Scientist: This site is mostly beta strand, with greasy side chains lying among polar ones. How can a nanobody cover the former without stranding the latter from water? The target is a DUF1934 domain-containing protein from Bacillus thermotolerans.

Target: MMLSGKFYEQGQLYVLEYEERQEEGSIHTTIEFSKDRAAISRSGAVNINLPFHREEALGGAFTTPQGSVPITTETKKLSHSHTYGESTLKGTFQIDYSLHVQEQTVGKYSLEIQFNEK

Starting nanobody: QVQLQESGGGLVQAGGSLRLTCALSERGGIVLALGWFRQPPGKEREFVASLFLYDGKTHYTDSVKGRFTISRDNAENTLYLQMNSLKTEDTAVYYCAALLLERDRDPSFRIYWGQGTQVTVSS

The predicted pose of the binder on its target:
Amino acid sequence: MMLSGKFYEQGQLYVLEYEERQEEGSIHTTIEFSKDRAAISRSGAVNINLPFHREEALGGAFTTPQGSVPITTETKKLSHSHTYGESTLKGTFQIDYSLHVQEQTVGKYSLEIQFNEK
Amino acid sequence: QVQLQESGGGLVQAGGSLRLTCALSERGGIVLALGWFRQPPGKEREFVASLFLYDGKTHYTDSVKGRFTISRDNAENTLYLQMNSLKTEDTAVYYCAALLLERDRDPSFRIYWGQGTQVTVSS
Repeated sequence: MMLSGKFYEQGQLYVLEYEERQEEGSIHTTIEFSKDRAAISRSGAVNINLPFHREEALGGAFTTPQGSVPITTETKKLSHSHTYGESTLKGTFQIDYSLHVQEQTVGKYSLEIQFNEK
Repeated sequence: QVQLQESGGGLVQAGGSLRLTCALSERGGIVLALGWFRQPPGKEREFVASLFLYDGKTHYTDSVKGRFTISRDNAENTLYLQMNSLKTEDTAVYYCAALLLERDRDPSFRIYWGQGTQVTVSS
């Protein structure tokens, strides 16, 4: 799947932003990452905020107008790289992780983004 | 994937009661919350009630508090809405909804909707 988005630096973090259209409307995704940390935020009908650390489980949430579901992230793999070539930015972001609700694993996920400047 | 089917709607006099049922079938993810919404004639769909599965907490829109009760039967995979002291302004198509965390390559959530059941409250 190919999407248009943004890549930029903000302090010590790198940021990817993009939008996807779904039946319920647009979903805006922000991915922040640094050497040992990442965060995925999605906003739409339900908001999701997932912090990640290479070596520690962290607490995130799914949030609705009626309340939040606390979740725990467990990172299995976090890797990223980028380069500025003569004509284009190129990079990758990959994270493998599991999500837990009330100490039960609710899913295992793998996200890989290859990004480039046109 | 989840499919939702409502039943229990119909015509009822003001002050009466109805019990809506929503059967859930075929799940490929984890259900995080269940709920009821309604669409009154000529209006947009509006929130009625929800039930969060991880802690069992319920939420209601103000106009139905004390009159409506959301509940579920885990063994039958069924969601209910008990509607008491019905008013003509409760007339609407009622939809059940499920919030799922999908088991995909990416973390995603989706709201799945039933087809709706008509509730008509006459004076």

Colleague: Every structure and binding outcome here is a computed prediction, with nothing measured. Numbering runs sequentially along each chain, without an antibody scheme. Edits are always to the binder, and each step is compared with the reference, the best design so far.

Scientist: The start has no reliable placement, so no contacts to cite. Do leucine 99 to tyrosine and aspartate 106 to methionine, both in CDR3, make a weaker or stronger partner?

Colleague: Much stronger, the predictions say, and this becomes the reference. Tyr99 rests on target Val46, Phe62 and Thr64, and Met106 on target Ile40, Arg42 and Leu111. Covering nonpolar surface probably helps, though the edits share the credit.

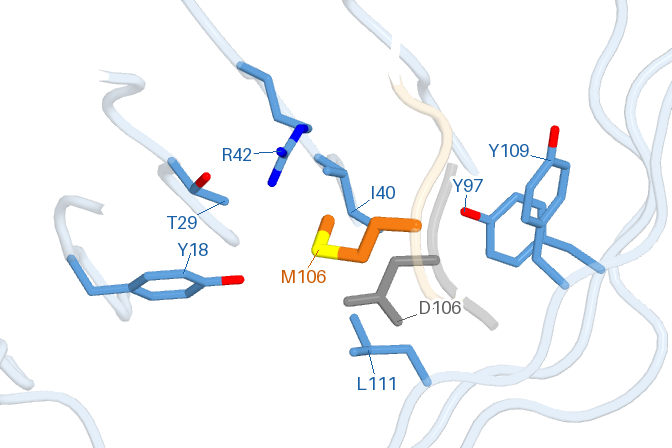
Aspartate 106 to methionine near target Ile40, Arg42 and Leu111, with the old side chain gray, the new orange and target residues blue. Throughout, dashed lines are the polar contacts of just the one model drawn; only those that persist from model to model count as bonds in the text.

Scientist: CDR3's Leu101 touches target Val106. Is binding predicted to improve with leucine 101 to lysine and that methionine 106 to glutamine?

Colleague: No, predicted far worse, with no dependable placement. Both edits bring polar groups to greasy contacts, a plausible cost.

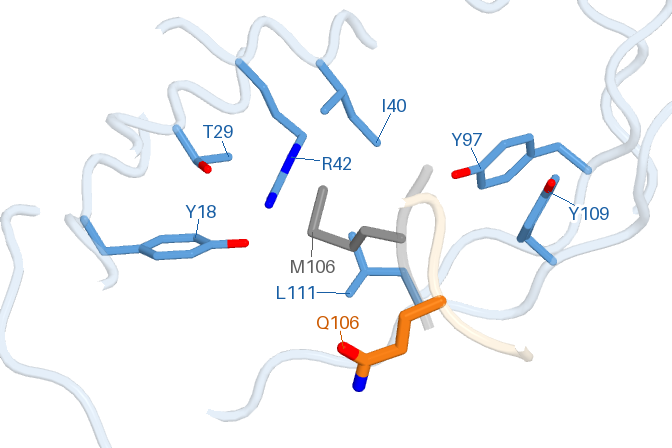
Methionine 106 to glutamine near target Ile40, Arg42 and Leu111.

Scientist: CDR2's Tyr54 covers target Val69, Pro70, Val101 and Gln102, and hydrogen-bonds to Ser68 and Gln102. Do tyrosine 54 to glutamine and tyrosine 99 to methionine leave binding unchanged?

Colleague: No, predicted binding drops sharply and the placement becomes uncertain. Losing two rings may remove too much flat packing surface.

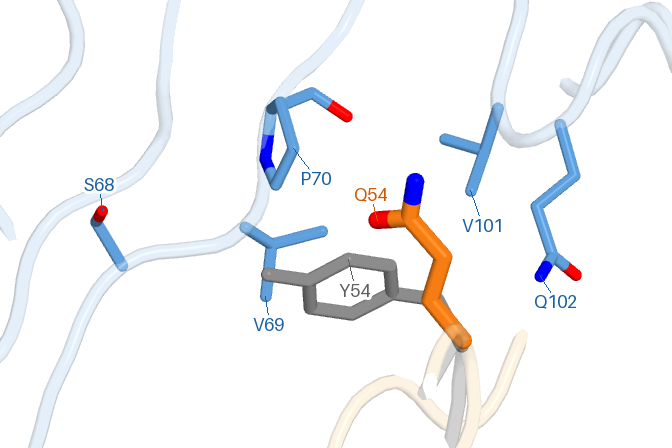
Tyrosine 54 to glutamine near target Val69, Pro70 and Gln102.

Scientist: CDR1's Ile30 touches target Val106. Predict the consequence of isoleucine 30 to tyrosine.

Colleague: Probably stronger engagement, so it joins the reference. Tyr30 meets the same valine, perhaps covering it more broadly.

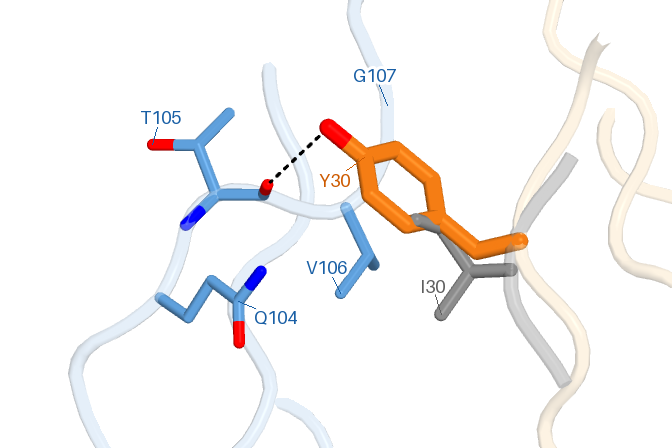
Isoleucine 30 to tyrosine near target Val106.

Scientist: CDR3's Pro107 lies against target Leu50, Tyr97, Leu99 and Tyr109, its backbone hydrogen-bonded to Arg42. Is proline 107 to alanine weaker or stronger?

Colleague: Stronger by prediction, and it is kept. Ala107 only grazes the target, but binder Phe52 gains target Ser68, and binder Leu101 trades target Phe62 for Leu99. Removing proline's constraint may let the loops settle differently.

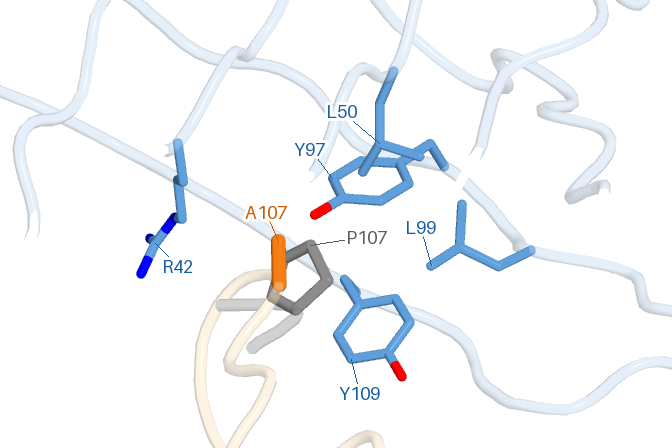
Proline 107 to alanine near target Leu50, Tyr97 and Tyr109.

Scientist: CDR2's Ser50 brushes target Gln66, and CDR3's Arg103 brushes target Lys108 and Tyr109. Do serine 50 to tyrosine and arginine 103 to lysine make a better binder?

Colleague: No, predicted far worse. Lys103 hardly touches, while Tyr50 presses on target Gln66 and binder His59 loses its hydrogen bond there, suggesting crowding.

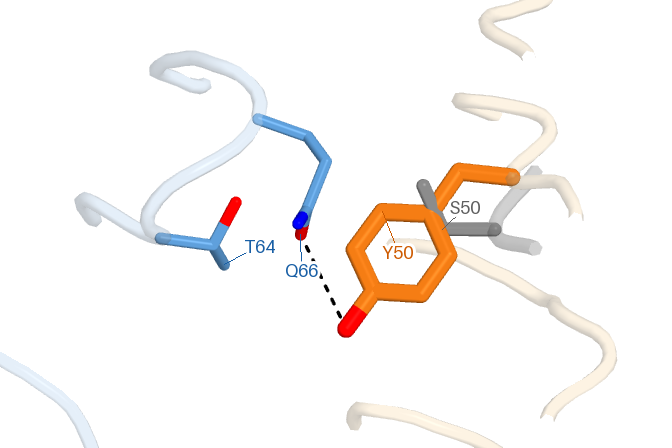
Serine 50 to tyrosine near target Thr64 and Gln66.

Scientist: Tyr30 now spans target Val101 and Val106, and Ala107 makes only light contact. Is binding unchanged by tyrosine 30 to leucine and alanine 107 to valine?

Colleague: No, modelled binding falls. Leu30 keeps only target Val106. Val107 packs against target Ile48, Leu50, Leu99 and Tyr109, but binder Leu101 loses the last two, so added bulk may simply displace a neighbour.

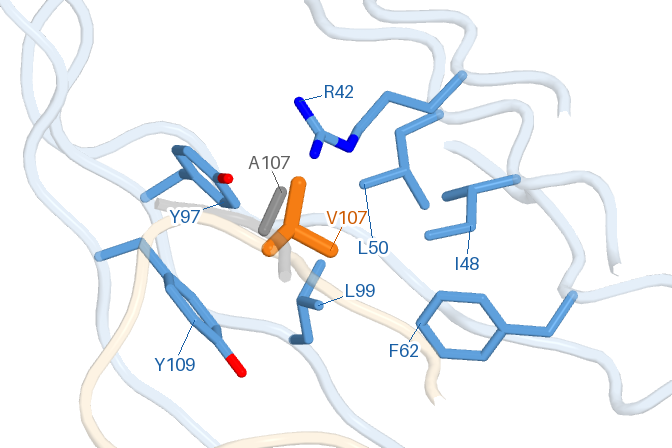
Alanine 107 to valine near target Ile48, Leu50, Leu99 and Tyr109.

Scientist: CDR1's Leu32 sits on target Phe62 and Val69. What follows from leucine 32 to isoleucine, with serine 50 to histidine beside target Gln66?

Colleague: Probably weaker engagement. Ile32 keeps both partners and His50 hydrogen-bonds to target Gln66, but binder Tyr99 loses target Phe62. The new shapes may disturb nearby packing.

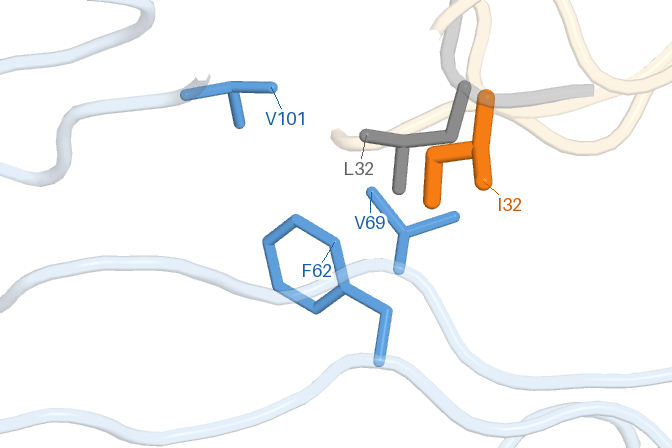
Leucine 32 to isoleucine near target Phe62 and Val69.

Scientist: Leu101 now touches target Leu99, Val106 and Tyr109. Do leucine 101 to tyrosine and leucine 32 to phenylalanine give a weaker or stronger partner?

Colleague: Weaker, the predictions suggest. Both rings reach more residues, and Tyr101 hydrogen-bonds to target Tyr97. Yet both touch target Phe62, which binder Tyr99 and Phe109 lose, so they may compete for occupied space.

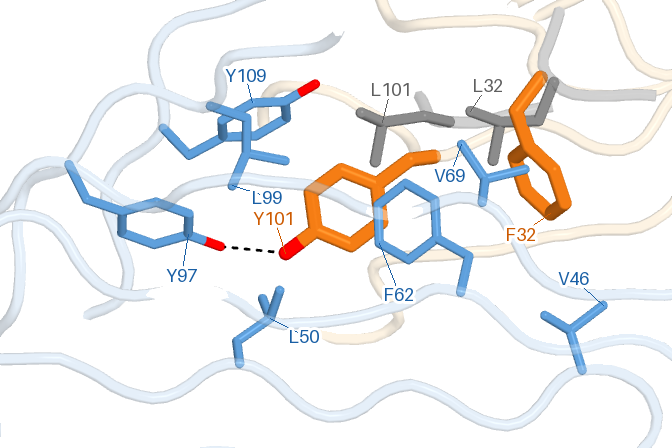
Leucine 101 to tyrosine and leucine 32 to phenylalanine near target Val46, Phe62 and Tyr97.

Scientist: CDR3's Ile111 rests on target Val46. Is isoleucine 111 to threonine predicted to bind better?

Colleague: No, predicted worse. Thr111 leaves the valine and just skims target Glu24, probably being too small and polar to hold that contact.

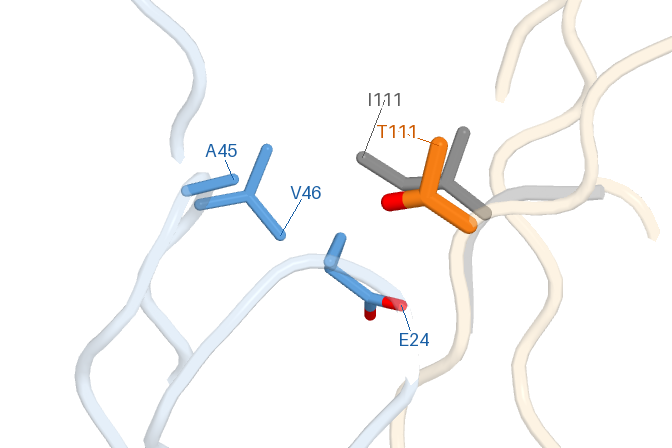
Isoleucine 111 to threonine near target Glu24 and Val46.

Scientist: Met106 touches target Arg42 and Leu111, and its neighbour Ser108 grazes that arginine. Do methionine 106 to aspartate and serine 108 to asparagine leave binding unchanged?

Colleague: Yes, about the same in the predictions, and the reference stays. Asn108 makes only faint contacts. Asp106 still touches target Leu111 and forms a salt bridge with Arg42, which may substitute for methionine's packing.

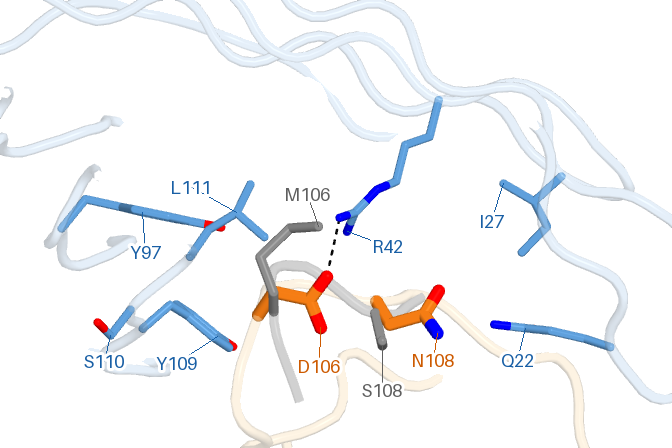
Methionine 106 to aspartate and serine 108 to asparagine near target Arg42 and Leu111.

Scientist: CDR2's Phe52 lies along target Gln66 through Val69. Predict the effect of phenylalanine 52 to histidine, with leucine 32 to lysine over target Phe62 and Val69.

Colleague: Probably much weaker engagement, with no convincing placement. Burying lysine's charge there is a likely penalty, though histidine may contribute.

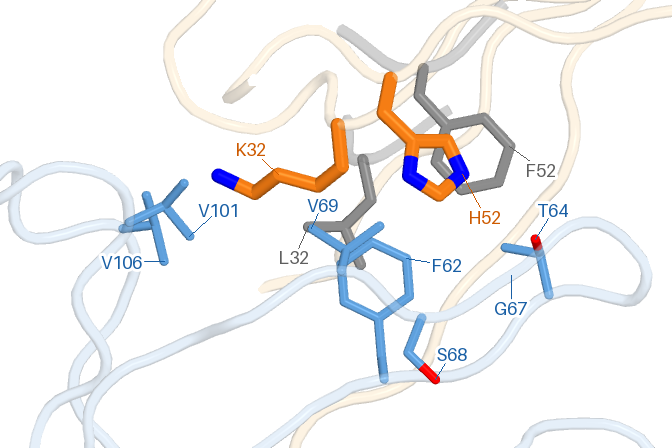
Phenylalanine 52 to histidine and leucine 32 to lysine near target Phe62, Ser68 and Val69.

Scientist: Take leucine 101 to aspartate, at its greasy contact, and alanine 107 to arginine, at its glancing one. Weaker or stronger?

Colleague: Weaker, as modelled. Asp101 hydrogen-bonds to target Tyr109 but loses target Leu99 and Val106, and Arg107 finds no lasting partner. Charge seems poorly suited to this patch.

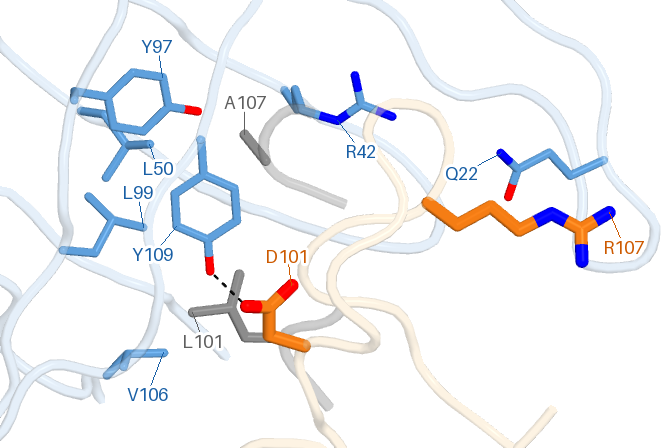
Leucine 101 to aspartate and alanine 107 to arginine near target Leu99, Val106 and Tyr109.

Scientist: Tyr99 covers target Val46, Phe62 and Thr64. Is tyrosine 99 to leucine, alone, the better binder?

Colleague: No, predicted worse. Leucine retains only target Val46. This isolates a benefit of tyrosine, probably its reach across all three.

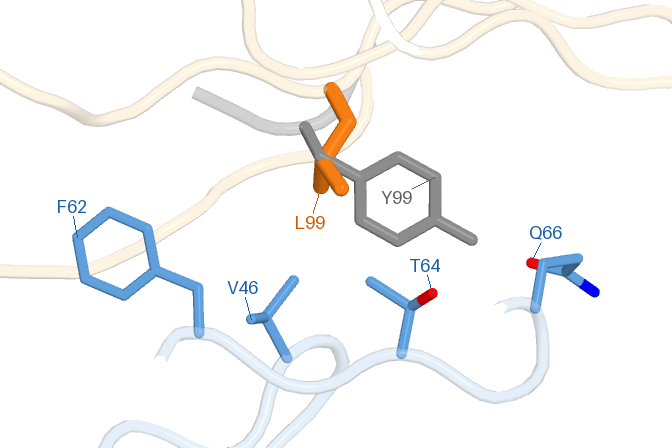
Tyrosine 99 to leucine near target Val46, Phe62 and Thr64.

Scientist: Tyr30 and Tyr54 both touch target Val101, among their other partners. Is binding unchanged by tyrosine 30 to isoleucine and tyrosine 54 to serine?

Colleague: No, predicted binding falls steeply. Ile30 holds only target Val106, and Ser54 only target Gln102, keeping its backbone hydrogen bond. Lost coverage of target Val69, Pro70 and Val101 is the likely cost.

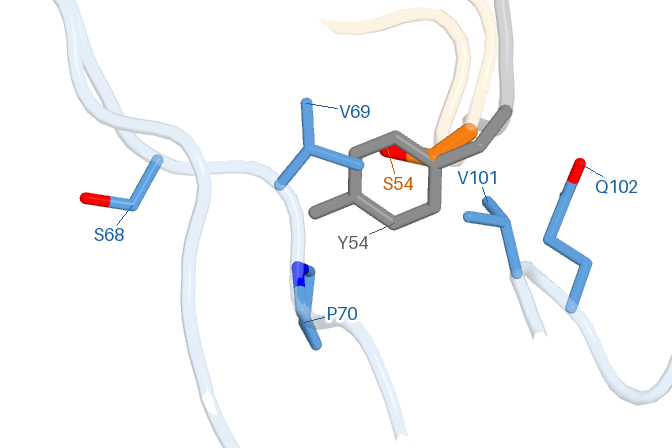
Tyrosine 54 to serine near target Val69, Pro70 and Gln102.

Scientist: What follows from phenylalanine 52 to tyrosine, along target Gln66 through Val69, plus alanine 107 to arginine at its light contact?

Colleague: Probably weaker engagement. Tyr52 hydrogen-bonds to target Thr64 and Gly67, and Arg107 forms a salt bridge with target Glu20. Those bonds may not repay lost packing, as binder Tyr99 leaves target Val46 and binder Leu101 leaves target Tyr109.

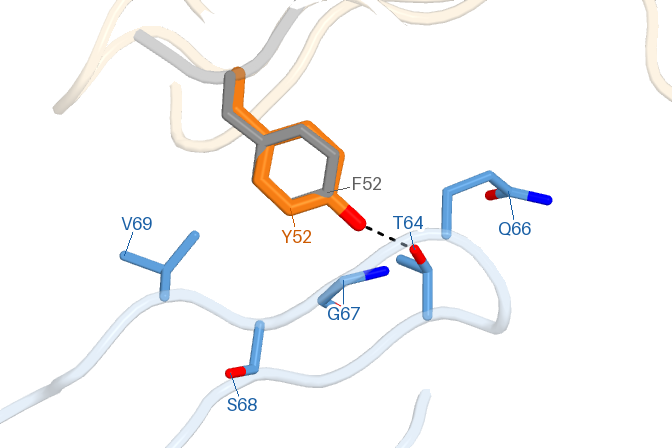
Phenylalanine 52 to tyrosine near target Thr64, Gly67 and Val69.

Scientist: Ser108 skims target Arg42. Is serine 108 to methionine weaker or stronger?

Colleague: Apparently neither, by prediction, so serine stays. Methionine also just skims the arginine, suggesting little to grip here.

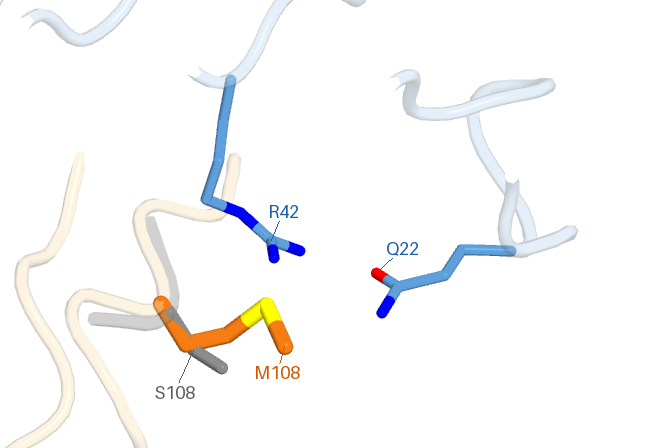
Serine 108 to methionine near target Gln22 and Arg42.

Scientist: Tyr54 covers target Val69, Pro70, Val101 and Gln102, while Arg103 brushes target Lys108 and Tyr109. Do tyrosine 54 to histidine and arginine 103 to glycine improve binding?

Colleague: Yes, predicted better, and both are kept. His54 retains all those partners except Val101, and its backbone bond to Gln102. Gly103 hardly touches, but binder Arg105 gains a backbone hydrogen bond with target Ser110. Glycine may ease that pairing, though neither edit is isolated.

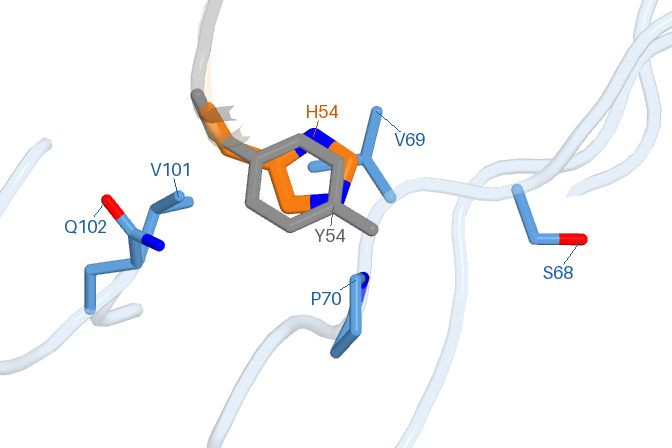
Tyrosine 54 to histidine near target Val69, Pro70 and Gln102.

Scientist: Which design is best overall?

Colleague: That one, carrying Tyr30, His54, Tyr99, Gly103, Met106 and Ala107. It is predicted to bind far better than the start, with a confidently modelled interface.

Final nanobody: QVQLQESGGGLVQAGGSLRLTCALSERGGYVLALGWFRQPPGKEREFVASLFLHDGKTHYTDSVKGRFTISRDNAENTLYLQMNSLKTEDTAVYYCAAYLLEGDRMASFRIYWGQGTQVTVSS

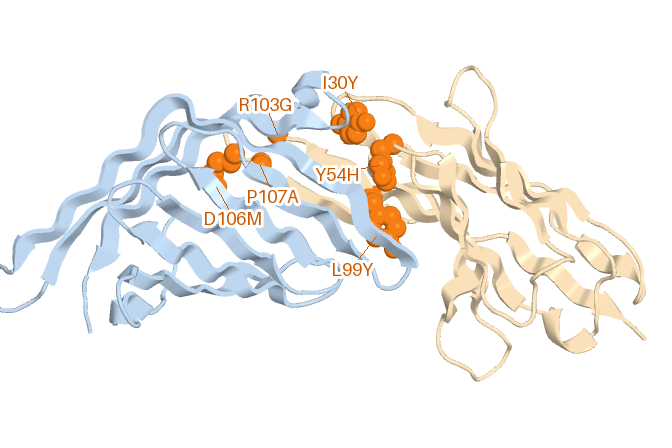
The whole final complex, target pale blue and binder pale orange, with side chains that differ from the start as orange spheres.

Scientist: What does this target want from a binder?

Colleague: The predictions favor fitted nonpolar packing. Around target Val46, Phe62 and Val69, that means binder Tyr99, Leu32, Phe109 and Ile111. Binder Tyr30 covers target Val101 and Val106, and binder Leu101 meets target Leu99 and Tyr109. Along target Gln66 through Pro70, they favor binder Phe52 and a ring at 54, with binder His59 and Arg105 adding hydrogen bonds to the target backbone.

Small residues seem to suit binder positions 50 and 107, while 106 and 108 look more tolerant. Judging partly from paired edits, the predictions argue against charge at 32 or 101, losing the rings at 30, 54 or 99, and bulk that gains contacts by displacing its neighbours.